Editing a minibinder against the bacterial UPF0235 protein GXZ75_10815

The starting design was an 85-residue minibinder: SPGREYTEEERRRNFRRLRRFAREQVRPAKKSYRELGDTKEQVLRFLRRAMERMRERAREVQLTREMTRELERILERGMREIRAA

Its target was the UPF0235 protein GXZ75_10815: MSVINISEKDGKVTFKVKVQPRASKNELAGILGDEVKIRITAPPVDGEANKGVIRFFADLFQVPKAAVTIVSGLSSRSKTVEISGVNTSEVLKVLKK

Co-folded model of the target and the binder:
Amino acid sequence: MSVINISEKDGKVTFKVKVQPRASKNELAGILGDEVKIRITAPPVDGEANKGVIRFFADLFQVPKAAVTIVSGLSSRSKTVEISGVNTSEVLKVLKK
Amino acid sequence: SPGREYTEEERRRNFRRLRRFAREQVRPAKKSYRELGDTKEQVLRFLRRAMERMRERAREVQLTREMTRELERILERGMREIRAA
């Protein structure tokens, strides 16, 4: 049983993500260790990959793109993502489906 | 959650936290519409959900009707500005 590294402070939820770029479709790809694995279609160029990650989570959680921030790992496939306007329960319901 | 009566100081503190929450929903909604290509419908839906969450929390922390209405006005103003844009 995998345990997501997730925290919540001041109306923002933060968790770790492992990104697979240049995939055939955008999708959740399970939980790997303490990270949420996602596949995105964007190429593995930092600006495009990061935009792809932001779009993915904005769509998944139905929040505006500006509510999604990559707070660390901008040049790494292992990133920390913060989402404003959601709580831990909402995030876990979506990520563990 | 405890079912106890909150003090006036506790209510005022919680009001300030929820006021900050409301403002912090409006700001990214506007940025996303103006700069990041989100549609009016997407950002208005987000603000309507933020309104629902704020109302629920205001009840939980025993805000007065006046305090709750002030919070609603922040989100309502944000939604009006987006509709008019």

Two binder helices and their connecting loop sat around target residues Q62 to A66. In helix 1, P28, K31 and L36 leaned on target A66, while S32 hydrogen-bonded to the backbone of target K65 and A66. Loop residue D38 formed a salt bridge with target K65. In helix 2, V43 and F46 covered target P64, R49 reached target Q62, and R53 paired with target E90. All structures and effects here came from comparing computed predictions, not from measurement.

Trial 1 made Q42Y+A50Q in helix 2, where neither residue had a steady target contact. The predicted outcome was a large gain of affinity. Y42 lay against target Q62 and V63 and hydrogen-bonded to the A58 and V63 backbone, while Q50 bonded to the backbone of target G85. Both larger side chains probably bridged gaps, though their shares were not separated. This became the incumbent, the base for further edits.

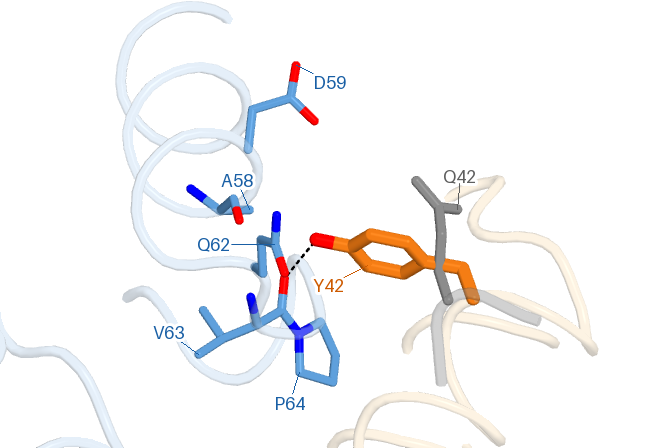
Q42Y beside target A58, D59 and Q62 to P64, with the old side chain gray, the new orange and the target blue. Here and below, any dashes link polar atoms that lie close in one sampled model; the text follows the consensus of the predictions, so the two can differ.

Trial 2, Y42H+F46K, replaced that tyrosine and the ring covering target V63 and P64. In brief, the prediction was much worse. The binder shifted and H42 held no steady contact, although K46 reached target Q62 to P64 and paired with D59. The new salt bridge apparently could not replace the two original rings.

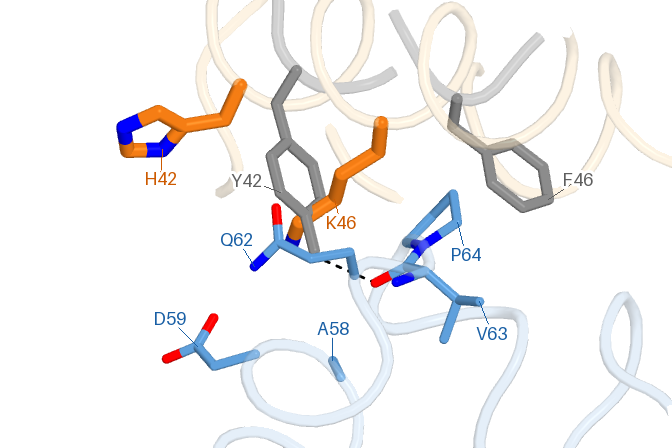
Y42H+F46K near target D59, V63 and P64.

Trial 3, F46W+R53E, changed the same phenylalanine and the arginine bonded to target G85 and E90. Modelled binding showed a loss relative to the incumbent. W46 additionally reached target A67, but E53 put a negative charge beside target E90, making repulsion the likelier cause.

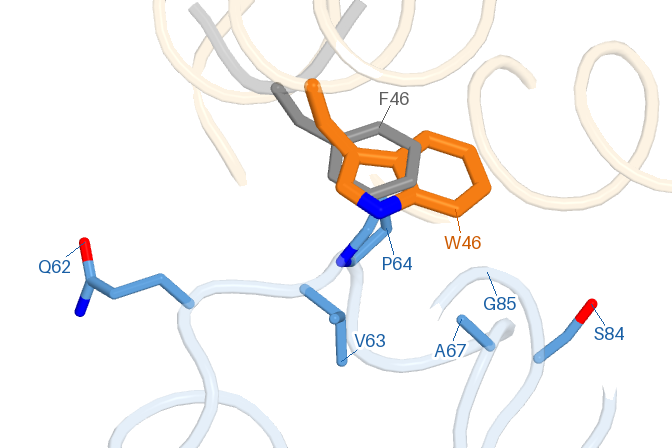
F46W near target V63, P64 and A67.

Trial 4, S32L+Q50L, changed side chains bonded to the target backbone, S32 at K65 and A66, and Q50 at G85. Affinity was estimated to be far below the incumbent's. No reliable bound arrangement emerged. Leucine's side chain cannot hydrogen-bond, and it may also have been too bulky at position 32.

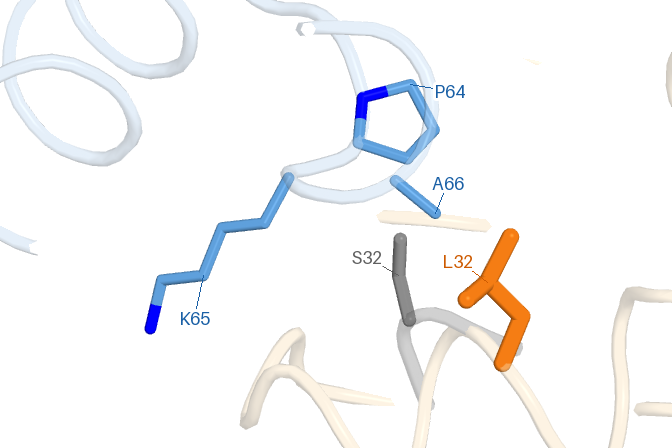
S32L laid onto the earlier pose, beside target P64 to A66.

Trial 5, K31H+L36S, changed two residues resting on target A66, with L36 also touching K65. The predicted outcome was a large loss of affinity. H31 still met target A66, whereas S36 kept only its contacts with target K65. Losing leucine's nonpolar cover may have mattered, but the contacts changed little for so large a drop.

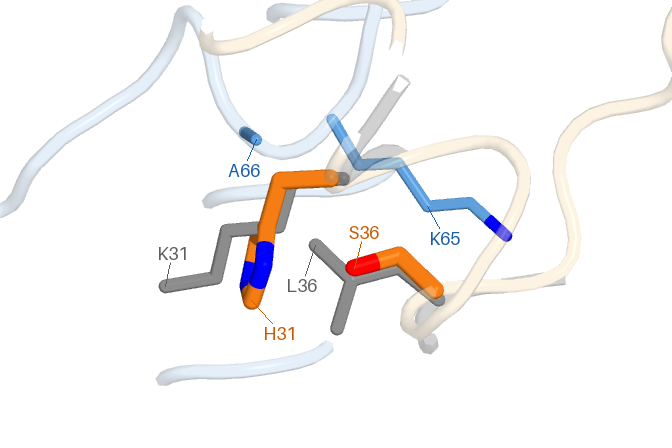
K31H+L36S beside target K65 and A66.

Trial 6, D38A+R53E, altered the salt-bridge partners of target K65 and E90. The computed verdict was much worse. The binder could not be placed with confidence, plausibly because one charge pair was erased and the other made repulsive.

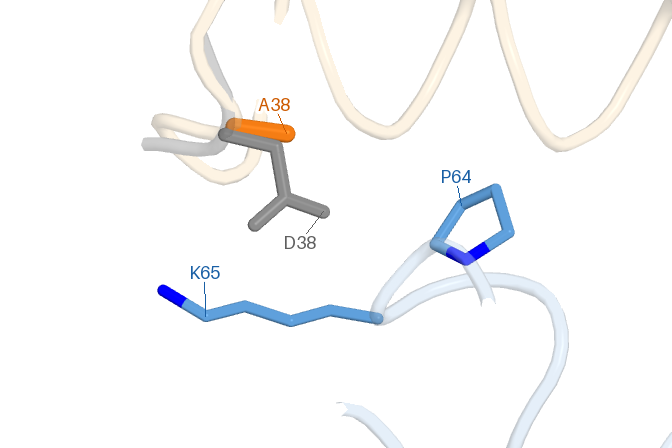
D38A laid onto the earlier pose, beside target P64 and K65.

Trial 7, S32D+D38N, changed two residues that hydrogen-bonded to the backbone of target K65. Predicted binding fell far short of the incumbent's, with no dependable pose. Aspartate cannot donate a hydrogen bond as serine does, and asparagine lacks the charge to pair with lysine; either could have contributed.

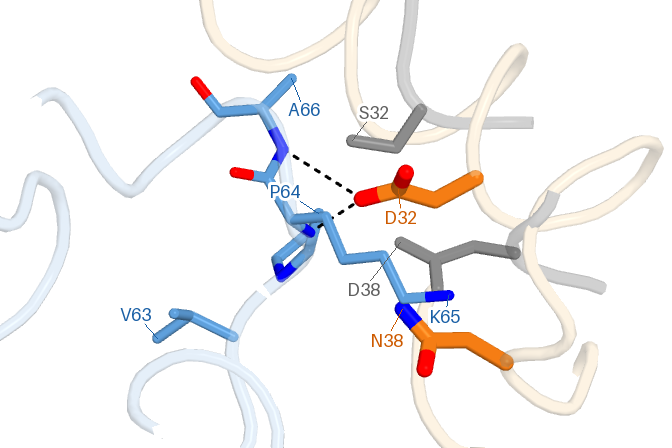
S32D+D38N near target V63 to A66.

Trial 8, Y42Q+F46N, put amides in place of the rings over target Q62 to P64. Estimated affinity was far lower than the incumbent's. Q42 found no steady partner, and N46 touched only target P64. This patch seemed to need broader, less polar side chains.

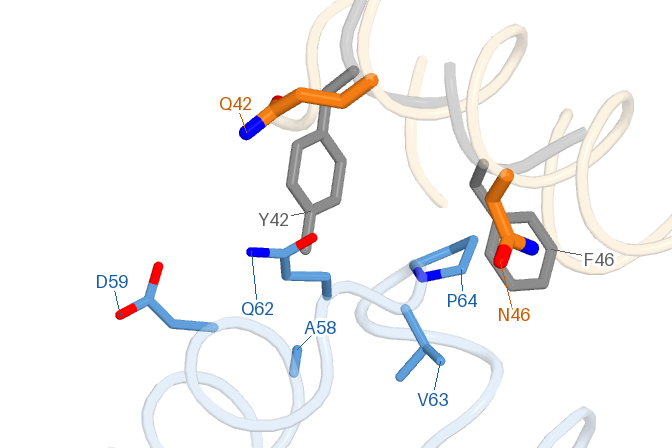
Y42Q+F46N near target A58 and Q62 to P64.

Trial 9 made F21Q+P28K in helix 1, where F21 grazed target G85 and P28 rested on target A66 and A67. The predicted outcome was a gain of affinity. Q21 met target D10, and K28 lay against target A66 and S84. The wider reach may have helped, though the contacts were ambiguous: K28 approached the like-charged target K12, and D38 lost its salt bridge. Both edits entered the incumbent.

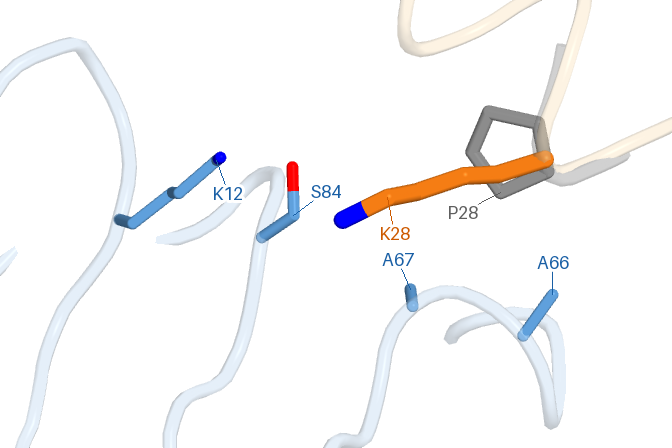
P28K among target K12, A66, A67 and S84.

Trial 10, K28L+R53H, replaced the lysine near target K12 and the arginine paired with target E90. In a word, the prediction was neutral. L28 touched target A66 and A67, H53 hydrogen-bonded to target E90, and binder R17 paired with target D10. Reduced repulsion and new contacts may have offset the lost salt bridge. The incumbent stayed.

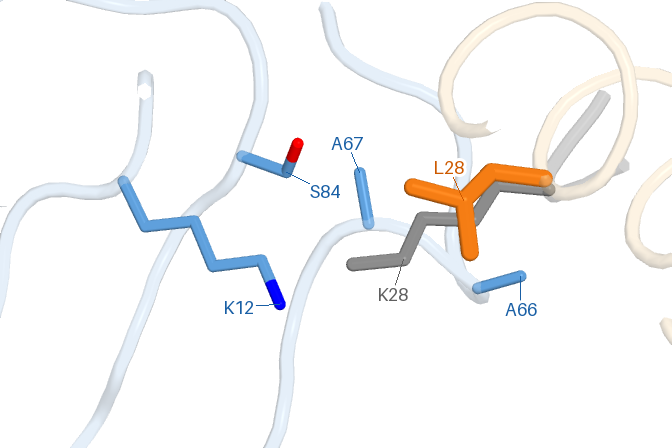
K28L among target K12, A66, A67 and S84.

Trial 11, K31Y+S32D, changed neighbors that met target A66 through packing and a hydrogen bond, respectively. Modelled binding showed a large loss against the incumbent. As in the earlier trial containing S32D, no trustworthy pose formed, which cast suspicion on the aspartate without isolating it.

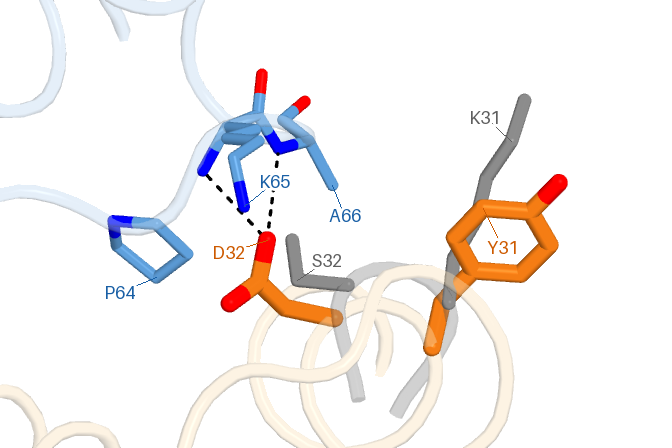
K31Y+S32D beside target P64 to A66.

Trial 12, K28Y+F46L, changed the lysine on target A66 and S84 and the ring on target V63 and P64. Affinity was estimated to be lower than the incumbent's. Y28 added target P64 and A67, and L46 added target Q62, but Y42 lost its hold on target A58 and Q62. The new packing possibly came at that tyrosine's expense.

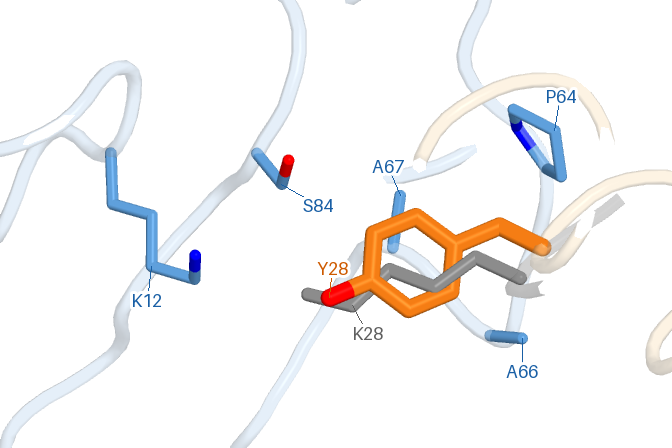
K28Y near target P64, A66, A67 and S84.

Trial 13 made E24D+A29K, where E24 paired with target K12 and A29 only brushed target P64. The predicted outcome was a large loss of affinity. The binder's placement became uncertain. The shorter acid may have missed its partner, or lysine may have crowded the space beside the proline.

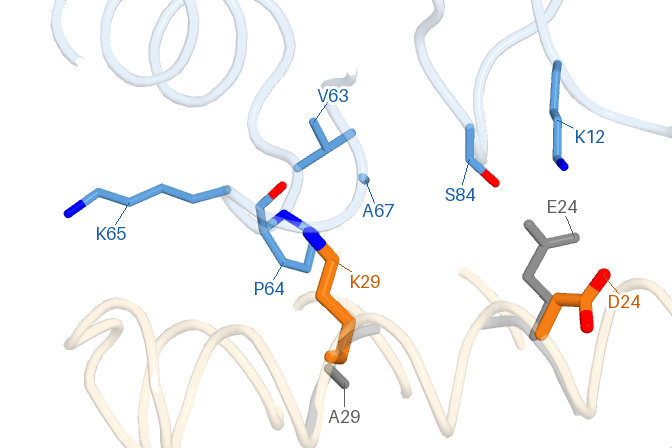
E24D+A29K laid onto the earlier pose, near target K12 and P64.

Trial 14, K28P+Y42Q, restored starting residues at positions touching target A66 and S84, and target A58, Q62 and V63, respectively. In short, the prediction was much worse. P28 kept only target A66, Q42 had no stable contact, and binder Q25 lost a hydrogen bond to target S84. This again suggested that Y42 mattered.

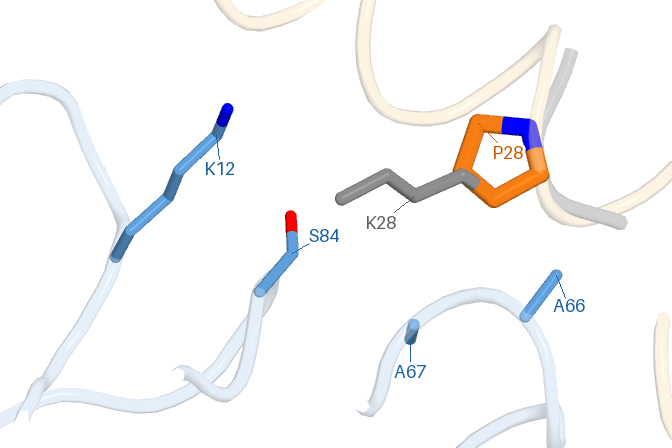
K28P among target K12, A66, A67 and S84.

Trial 15, S32D+Q50V, revisited the side chains bonded to the target backbone at K65, A66 and G85. Computed binding dropped far below the incumbent's, and no convincing complex appeared. Valine could not keep glutamine's hydrogen bond, and aspartate probably fitted poorly so close to the target backbone.

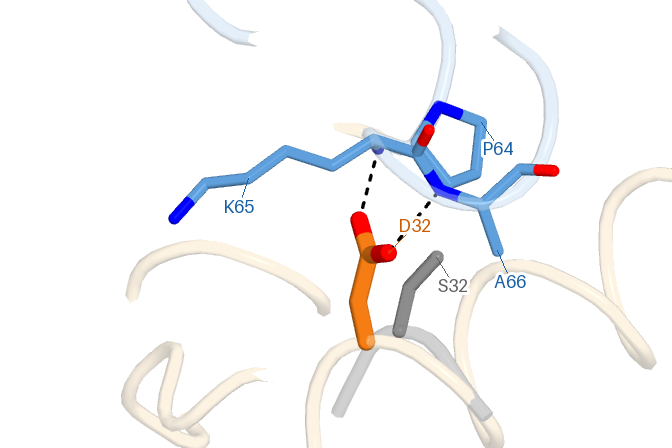
S32D beside target P64 to A66.

Trial 16, E24Y+F46W, changed the acid paired with target K12 and the ring over target V63 and P64. Affinity was estimated to be higher than the incumbent's. Y24 lay against target K12 and S84, W46 extended to target A67, and Y42 gained target P64. K28 no longer sat near target K12, though Q25 and Q50 lost hydrogen bonds. Broader aromatic cover probably outweighed those losses, which also pointed to R53E as the liability in trial 3. Both edits were carried forward.

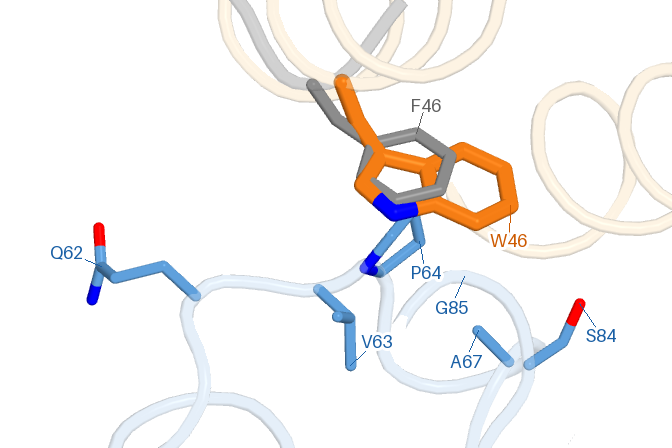
F46W near target V63, P64, A67 and S84.

Trial 17, G37W+Y42N, changed a loop glycine that skimmed target K65 and the tyrosine spanning target Q62 to P64. The predicted outcome was a loss of affinity. W37 found no lasting contact, and N42 scarcely reached target V63 and P64, so it was likely too short to replace the ring.

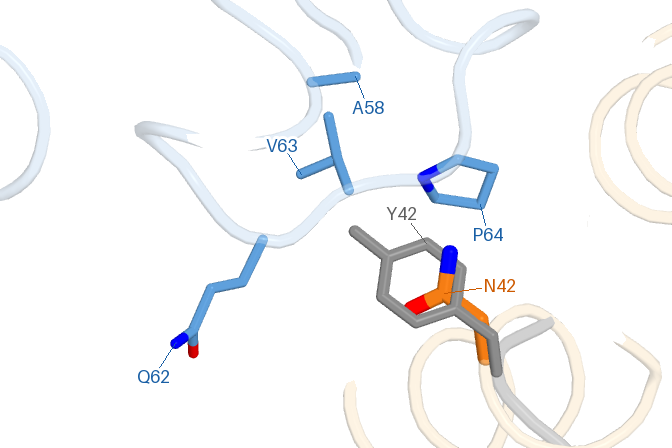
Y42N near target A58 and Q62 to P64.

Trial 18, D38Q+W46M, changed the acid holding target K65 and the ring across target V63, P64 and A67. The computed verdict was much worse. No pose was reliable enough to interpret, but losing a charge pair and a broad flat surface together was a plausible cause.

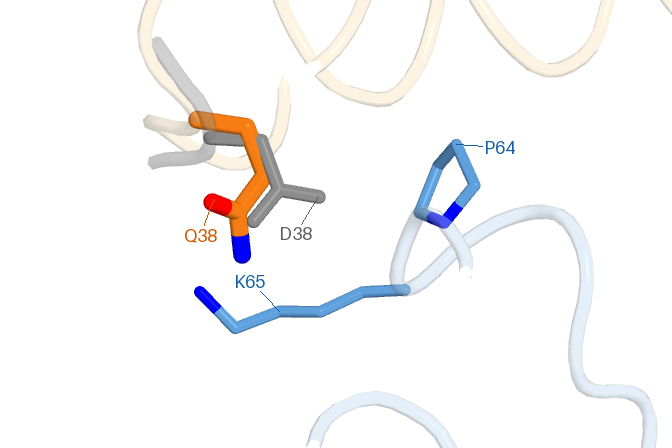
D38Q laid onto the earlier pose, beside target P64 and K65.

The best design carried F21Q+E24Y+P28K+Q42Y+F46W+A50Q and was predicted to bind far better than the start, with a confidently modelled interface: SPGREYTEEERRRNFRRLRRQARYQVRKAKKSYRELGDTKEYVLRWLRRQMERMRERAREVQLTREMTRELERILERGMREIRAA

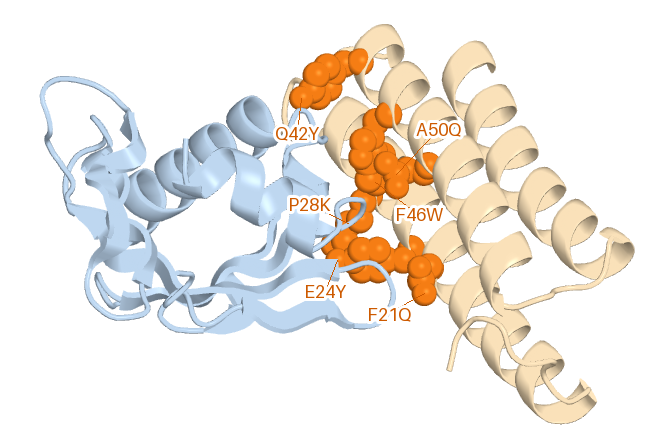
The final complex, with the target pale blue, the binder pale orange and side chains changed from the start as orange spheres.

Overall, the predictions favored aromatic cover over target Q62 to P64 and A67, supplied by binder Y42 and W46, with Y24 against target K12 and S84. Around target K65 and A66, they favored a small hydrogen-bonding serine at binder position 32, a nonpolar leucine at 36 and an aspartate at 38. Binder position 53 suited a partner for target E90, either arginine or possibly histidine. Q21, K28 and Q50 arrived in improving pairs, but position 28 appeared to tolerate leucine, and Q50's hydrogen bond did not persist. Since edits came in pairs, these preferences remained inferences. The predictions argued against smaller polar residues at binder positions 42 and 46, bulk or negative charge at 32, removing the charge at 38, and placing an acid opposite target E90.